# Designing a minibinder against an alpha/beta fold hydrolase

The starting design is an 85-residue minibinder that lies along an alpha/beta fold hydrolase from the Terrabacteria group.

Target: MRIFVRALIIEDIGAEINDDQSWLKKLPSRVPTLRELRQTLEGLLRPGAFSYFGESAVEHPDGWTFRFDAVGFVRSQEMLNGSWWADWQASTCPVLLMQGERSPVLSWAHAQEMVRRRPNTTLRQFPGCGHSIRNGDPVGYLEAVRRFLATL

Starting binder: MDFSDFFAFMHIIIEIFEPEDGDEFDDEDKKALKKLEKAAKKKAKKYSKSKNVKLQARFEPFDDDPGNNNLYVLTLTLRMTLYRR

The binder's first strand pairs, backbone to backbone, with the target strand running from I3 to E11. Its first helix rests against target W23, A49, Y52 and F53, while its second helix and C-terminal end meet the surface around target F68, F73, M79 and L80.

All structures here are computed, and every binding outcome is a prediction drawn from a modelled interface, not a measurement. Each candidate adds mutations to the current lead, initially the starting design, and is compared with it.

## I to L at position 13, E to K at 18, Y to F at 83

On the binder's first strand, I13 touches target I13, and E18 has a backbone bond to target F4 and a salt bridge to R6. Binder Y83, in the terminal loop, rests on target Y52 and hydrogen-bonds to E55.

Predicted binding is essentially unchanged, and the starting design stays. Binder L13 and K18 make no lasting contacts, while F83 lies against target Y52 and F53. Extra aromatic packing may offset the losses.

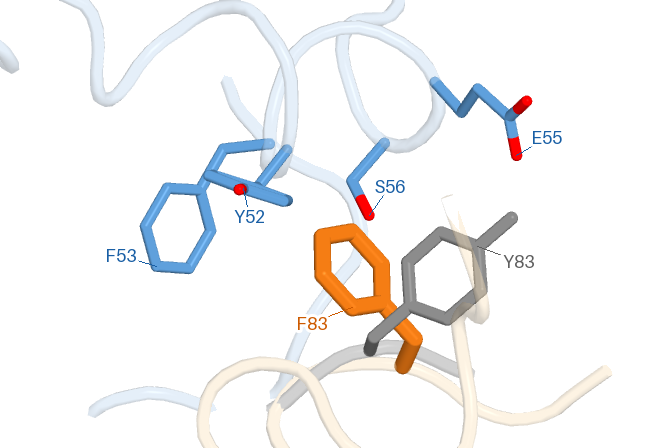
Y to F at position 83 beside target Y52, F53, E55 and S56, with the old side chain gray, the new one orange and target residues blue. These views use one predicted model apiece and draw its polar contacts as dashes; the text follows the consensus of the predictions, so the two can differ.

## I to T at position 12, E to S at 18, P to L at 19

All three mutations fall on the first strand. Binder I12 pairs with target E11 and touches R134, E18 bridges to target R6, and P19 only grazes target R2, I3 and F4.

Predicted binding improves, making this the current lead. Binder T12 adds a hydrogen bond to target R134, S18 keeps its backbone pairing without the salt bridge, and L19 meets target M1 and I3. A polar partner for arginine and better nonpolar contact could both help.

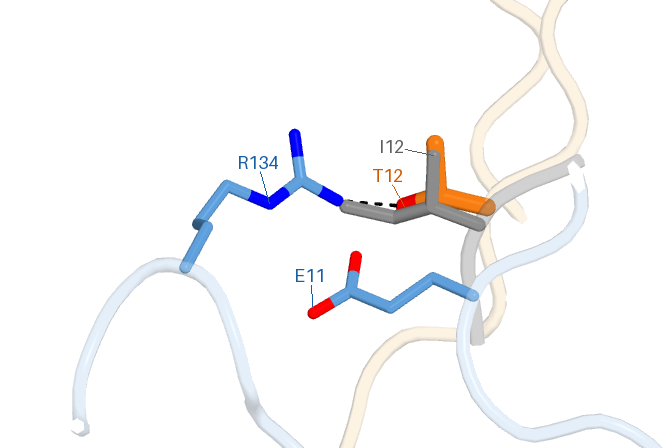
I to T at position 12, with target E11 and R134.

## F to L at position 3, T to D at 12, I to D at 16

In the first helix, binder F3 covers target R46, A49 and Y52. On the strand, binder T12 bonds to target E11 and R134, and I16 pairs with target R6 and A7 while touching L149.

Predicted binding falls sharply, so the lead stands. No reliable pose emerges. Losing an aromatic ring and placing a charge on a nonpolar patch are both plausible causes.

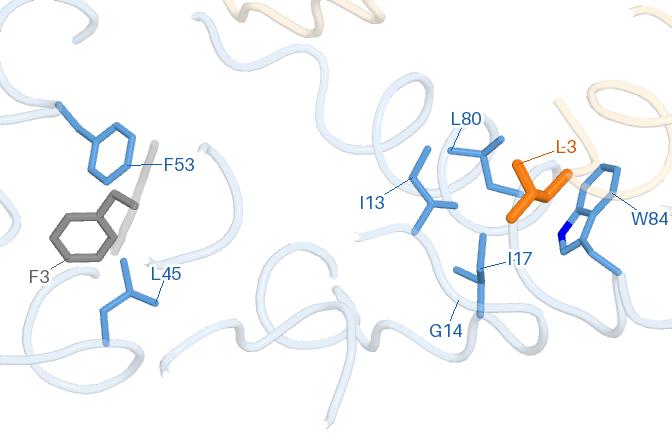
F to L at position 3, laid onto the earlier design's pose, with target residues including L45 and F53.

## M to L at position 1, I to L at 16, L to T at 82

Binder M1 has no regular partner, and I16 lies on target A7 and L149. Binder L82, in the terminal loop, sits among target L24, F53, F68 and F73.

The candidate is dropped because predicted binding is greatly reduced. Its placement is uncertain. Threonine may be too small and polar for that hydrophobic pocket, and leucine generally suits a strand less well than isoleucine.

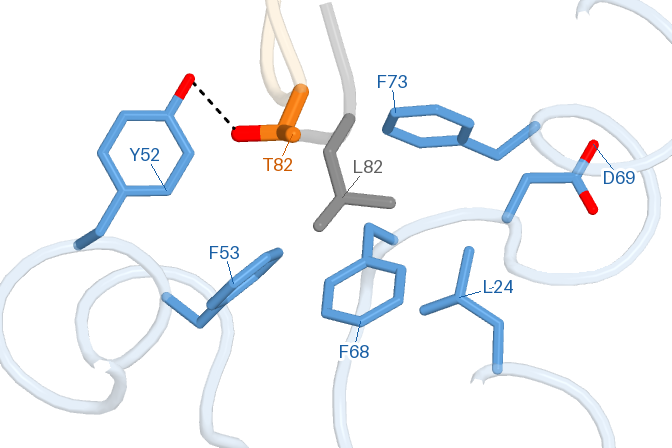
L to T at position 82, with target L24, F53, F68 and F73.

## S to K at position 4, F to K at 6, T to N at 81

In the first helix, binder S4 has no lasting contact and F6 touches target P104. Binder T81, on the third strand, brushes target F73.

With improved predicted binding, this candidate takes the lead. Binder K6 meets target Q21, while K4 and N81 only graze target Y52 and F73. Lysine may suit Q21's polar surroundings, but binder K46 and Y47 also gain contacts, so the cause is unresolved.

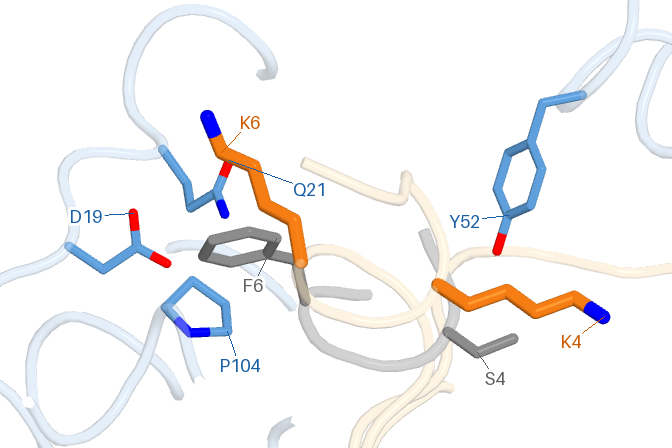
F to K at position 6 and S to K at position 4, with target D19, Q21, Y52 and P104.

## D to A at position 23, Y to F at 47

Binder D23, in a loop, hardly reaches target R2. Binder Y47, in the second helix, lies on target M79, L80 and W84, with a backbone hydrogen bond to S76.

Predicted binding is improved, and both mutations carry forward. Binder A23 has no stable partner, F47 retains the contacts with target S76, M79 and L80, and K51 gains target F68. Shedding a hydroxyl may suit the nonpolar patch, though neither mutation is tested alone.

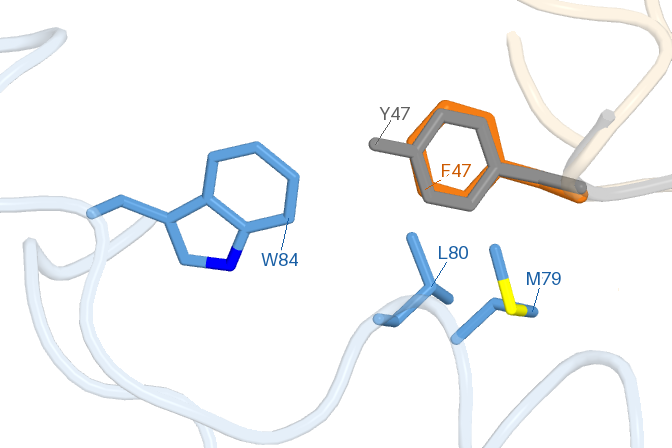
Y to F at position 47, with target M79, L80 and W84.

## I to T at position 14, D to R at 26, L to V at 82

Binder I14 pairs with target I9, loop residue D26 skims target R2, and L82 occupies the hydrophobic pocket.

A large reduction in predicted binding leaves the lead in place. Binder T14 keeps its pairing, but R26 brings like charge near target R2. Of the pocket residues, binder V82 touches only target F53, and binder F3 loses target L45, R46 and A49. Repulsion and an underfilled pocket probably contribute.

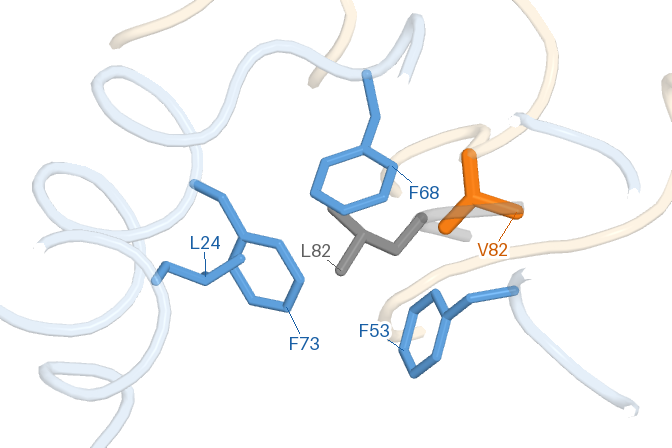
L to V at position 82, with target L24, F53, F68 and F73.

## K to F at position 49, F to Y at 62

Both sites are in binder loops. K49 touches target R75 and hydrogen-bonds through the backbone to S76, while F62 rests on target L149.

Predicted binding holds level, and neither mutation is kept. Binder F49 spreads across target G72, R75, S76 and M79, and Y62 retains target L149. The broader contact brings no evident gain here.

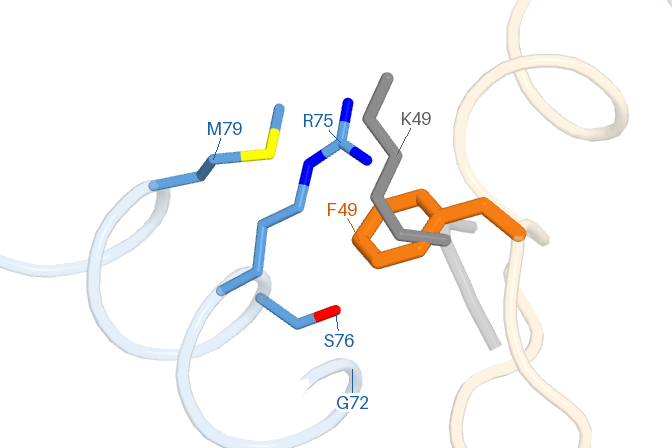
K to F at position 49, with the old binder laid onto the new pose beside target G72, R75, S76 and M79.

## I to T at position 16, L to I at 71, M to L at 80

Binder I16 packs against target A7, I9 and L149, and loop residue L71 has no regular partner. On the third strand, binder M80 contacts target F73, S76 and Q77.

Predicted binding is much reduced, and the lead is retained. Binder T16 keeps its backbone bonds but loses its packing, and I71 stays unengaged. The pose shifts, with binder L80 now meeting target F53, F68 and F73. Strand pairing alone seems insufficient at position 16.

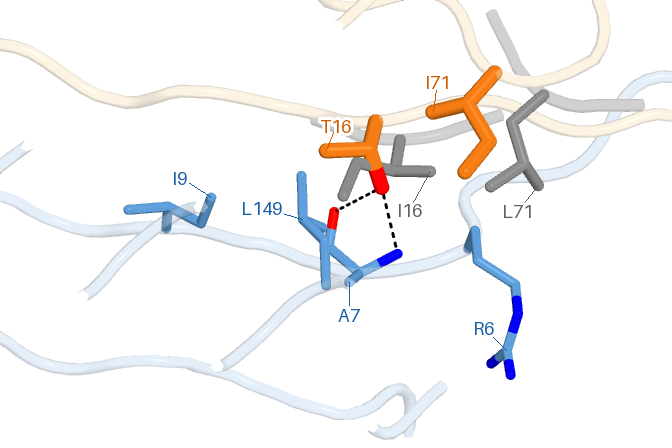
I to T at position 16 and L to I at position 71, with target R6, A7, I9 and L149.

## K to R at position 46, F to L at 47, L to I at 82

In the second helix, binder K46 touches target M79, and F47 covers M79 and L80. Binder L82 fills the pocket.

This candidate is set aside after a steep drop in predicted binding. Binder R46 only brushes target M79, and L47 preserves the old contacts. Binder I82 loses the pocket and makes a backbone bond to target S56, while F3 again loses contacts. Isoleucine is as large as leucine, so branching near the backbone may be the problem.

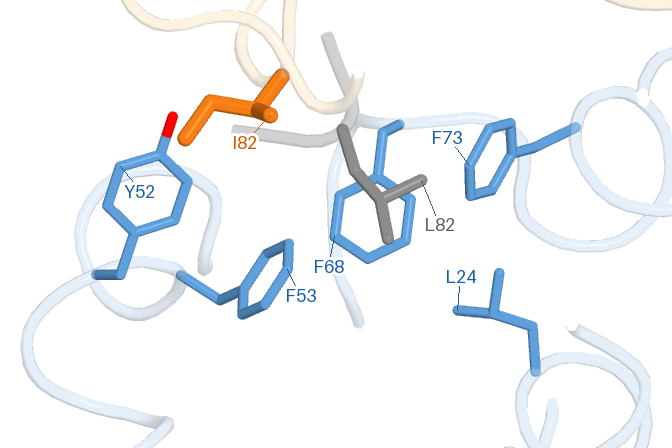
L to I at position 82, with target L24, Y52, F53, F68 and F73.

## S to R at position 50, M to I at 80, Y to F at 83

Binder loop residue S50 touches target G72, M80 meets target F73, S76 and Q77, and Y83 contacts target Y52 and E55.

There is no clear change in predicted binding, so the lead stays. In a shifted pose, binder R50 grazes target R75 and S76, I80 meets target F73, S76 and L80, and F83 moves to target S56, R67 and F68. Binder F3 loses contacts here too, perhaps offset by a new backbone bond from binder L82 to target D69.

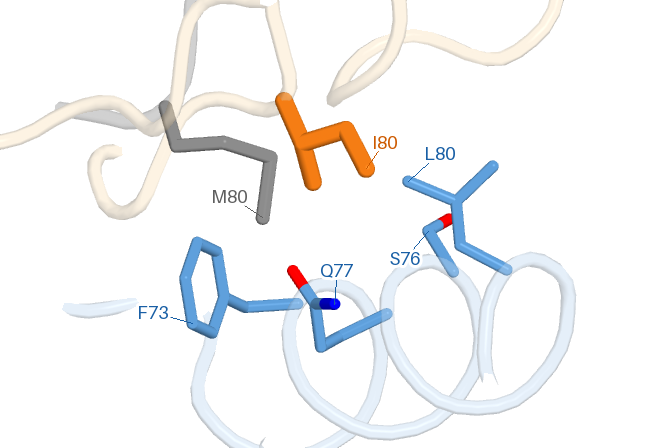
M to I at position 80, with target F73, S76, Q77 and L80.

## F to M at position 17, K to Q at 49

On the first strand, binder F17 covers target I3 and V5. Binder K49 contacts target R75 and S76.

Predicted binding is reduced, and the candidate is discarded. Binder M17 keeps both partners and Q49 adds target G72, although K51 loses target F68. The contacts offer little explanation for the decline.

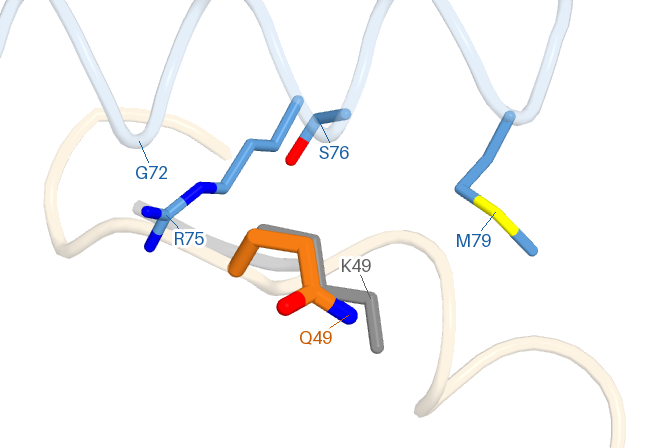
K to Q at position 49, with target G72, R75, S76 and M79.

## K to Y at position 6, F to M at 7

In the first helix, binder K6 lightly touches target Q21, while F7 nestles among target Q21, W23, L45 and F53.

The lead survives, as the pair reduces predicted binding. Binder Y6 finds no lasting partner, and M7 touches only target Y52 and F53. A flexible methionine probably fills this site less well than a ring.

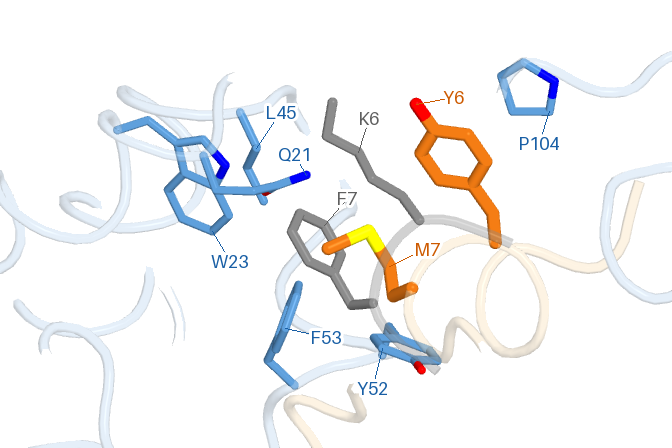
F to M at position 7 and K to Y at position 6, with target Q21, W23, L45, Y52, F53 and P104.

## D to E at position 5, K to F at 49, Y to F at 83

Binder D5, in the first helix, has no consistent contact. Binder K49 meets target R75 and S76, and Y83 meets target Y52 and E55.

Predicted binding improves, giving a new lead. Binder E5 remains free, F49 covers target G72, R75, S76 and M79, and F83 lies on target Y52 and F53. Binder F3 also gains target F53. Each phenylalanine appeared earlier in candidates with no net gain, so the benefit may depend on the combination.

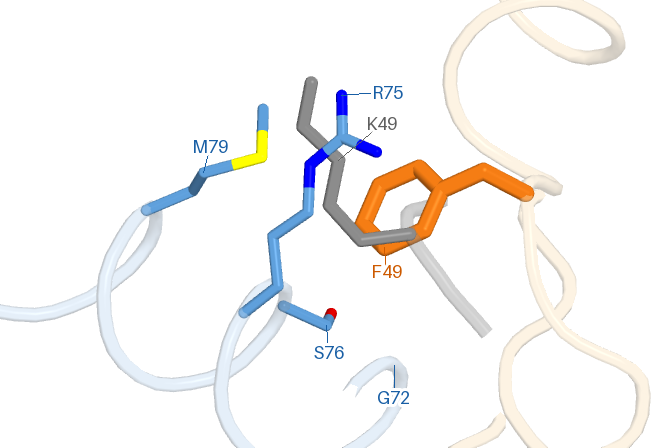
K to F at position 49, with target G72, R75, S76 and M79.

## F to N at position 3, E to I at 20, L to F at 82

Binder F3 spans target L45, R46, A49, Y52 and F53. Binder E20, in a loop, touches target F4, and L82 sits in its pocket.

Predicted binding is heavily reduced, and nothing carries forward. No dependable pose is found. Asparagine may leave the nonpolar surface uncovered, and phenylalanine may crowd the pocket.

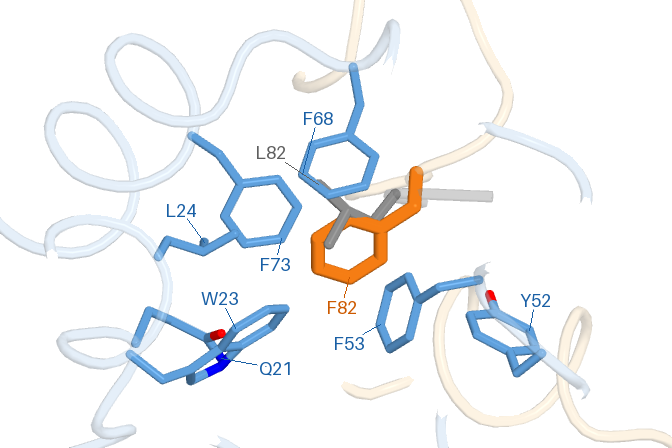
L to F at position 82, with target residues including L24, F53, F68 and F73.

## D to E at position 2, F to R at 3, F to L at 25

Binder D2, near the N-terminus, skims target Y52. Binder F3 covers its broad patch, and loop residue F25 touches target I3.

The lead holds, with predicted binding far lower for this candidate. Binder E2 and R3 only brush target Y52, and L25 loses target I3. Giving up two aromatic contacts is the likely cost.

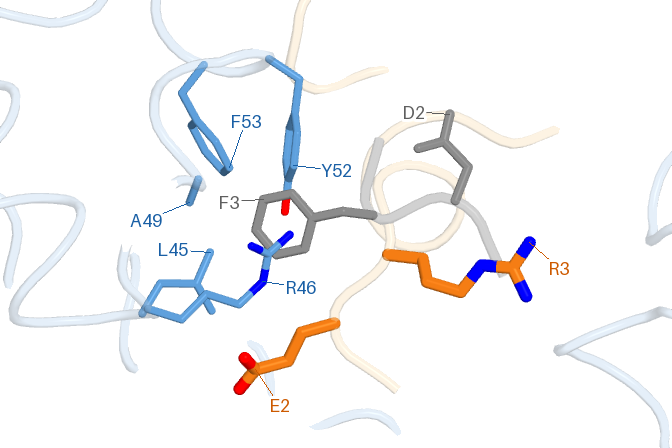
F to R at position 3 and D to E at position 2, with target L45, R46, A49, Y52 and F53.

## The resulting design

The best design is the candidate that introduces E5, F49 and F83. It inherits K4, K6, T12, S18, L19, A23, F47 and N81, and its predicted binding is greatly improved over the start, with a confidently modelled interface.

Final binder: MDFKEKFAFMHTIIEIFSLEDGAEFDDEDKKALKKLEKAAKKKAKKFSFSKNVKLQARFEPFDDDPGNNNLYVLTLTLRMNLFRR

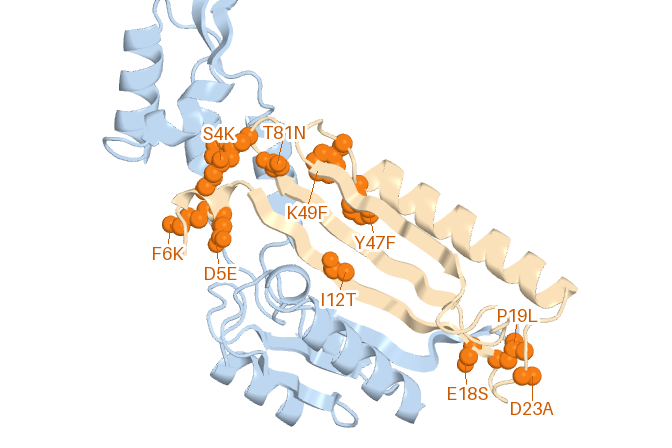
The whole final complex, with the target pale blue, the binder pale orange and side chains that differ from the start as orange spheres.

## What this target wants

The predictions favor a binder strand paired along target F4 to E11, with isoleucine at binder position 16 over target A7 and L149. They favor phenylalanine at binder positions 3 and 7, against target W23, L45, Y52 and F53, and leucine at 82, among target L24, F53, F68 and F73. Phenylalanines at binder 47, 49 and 83 extend the nonpolar contact, while small polar residues suit 12 and 18.

Every candidate replacing binder F3, I16 or L82 has much weaker predicted binding, although each also carries other mutations. On that evidence, avoid polar or charged residues at those sites, be wary even of similar hydrophobic replacements, and keep positive charge away from target R2.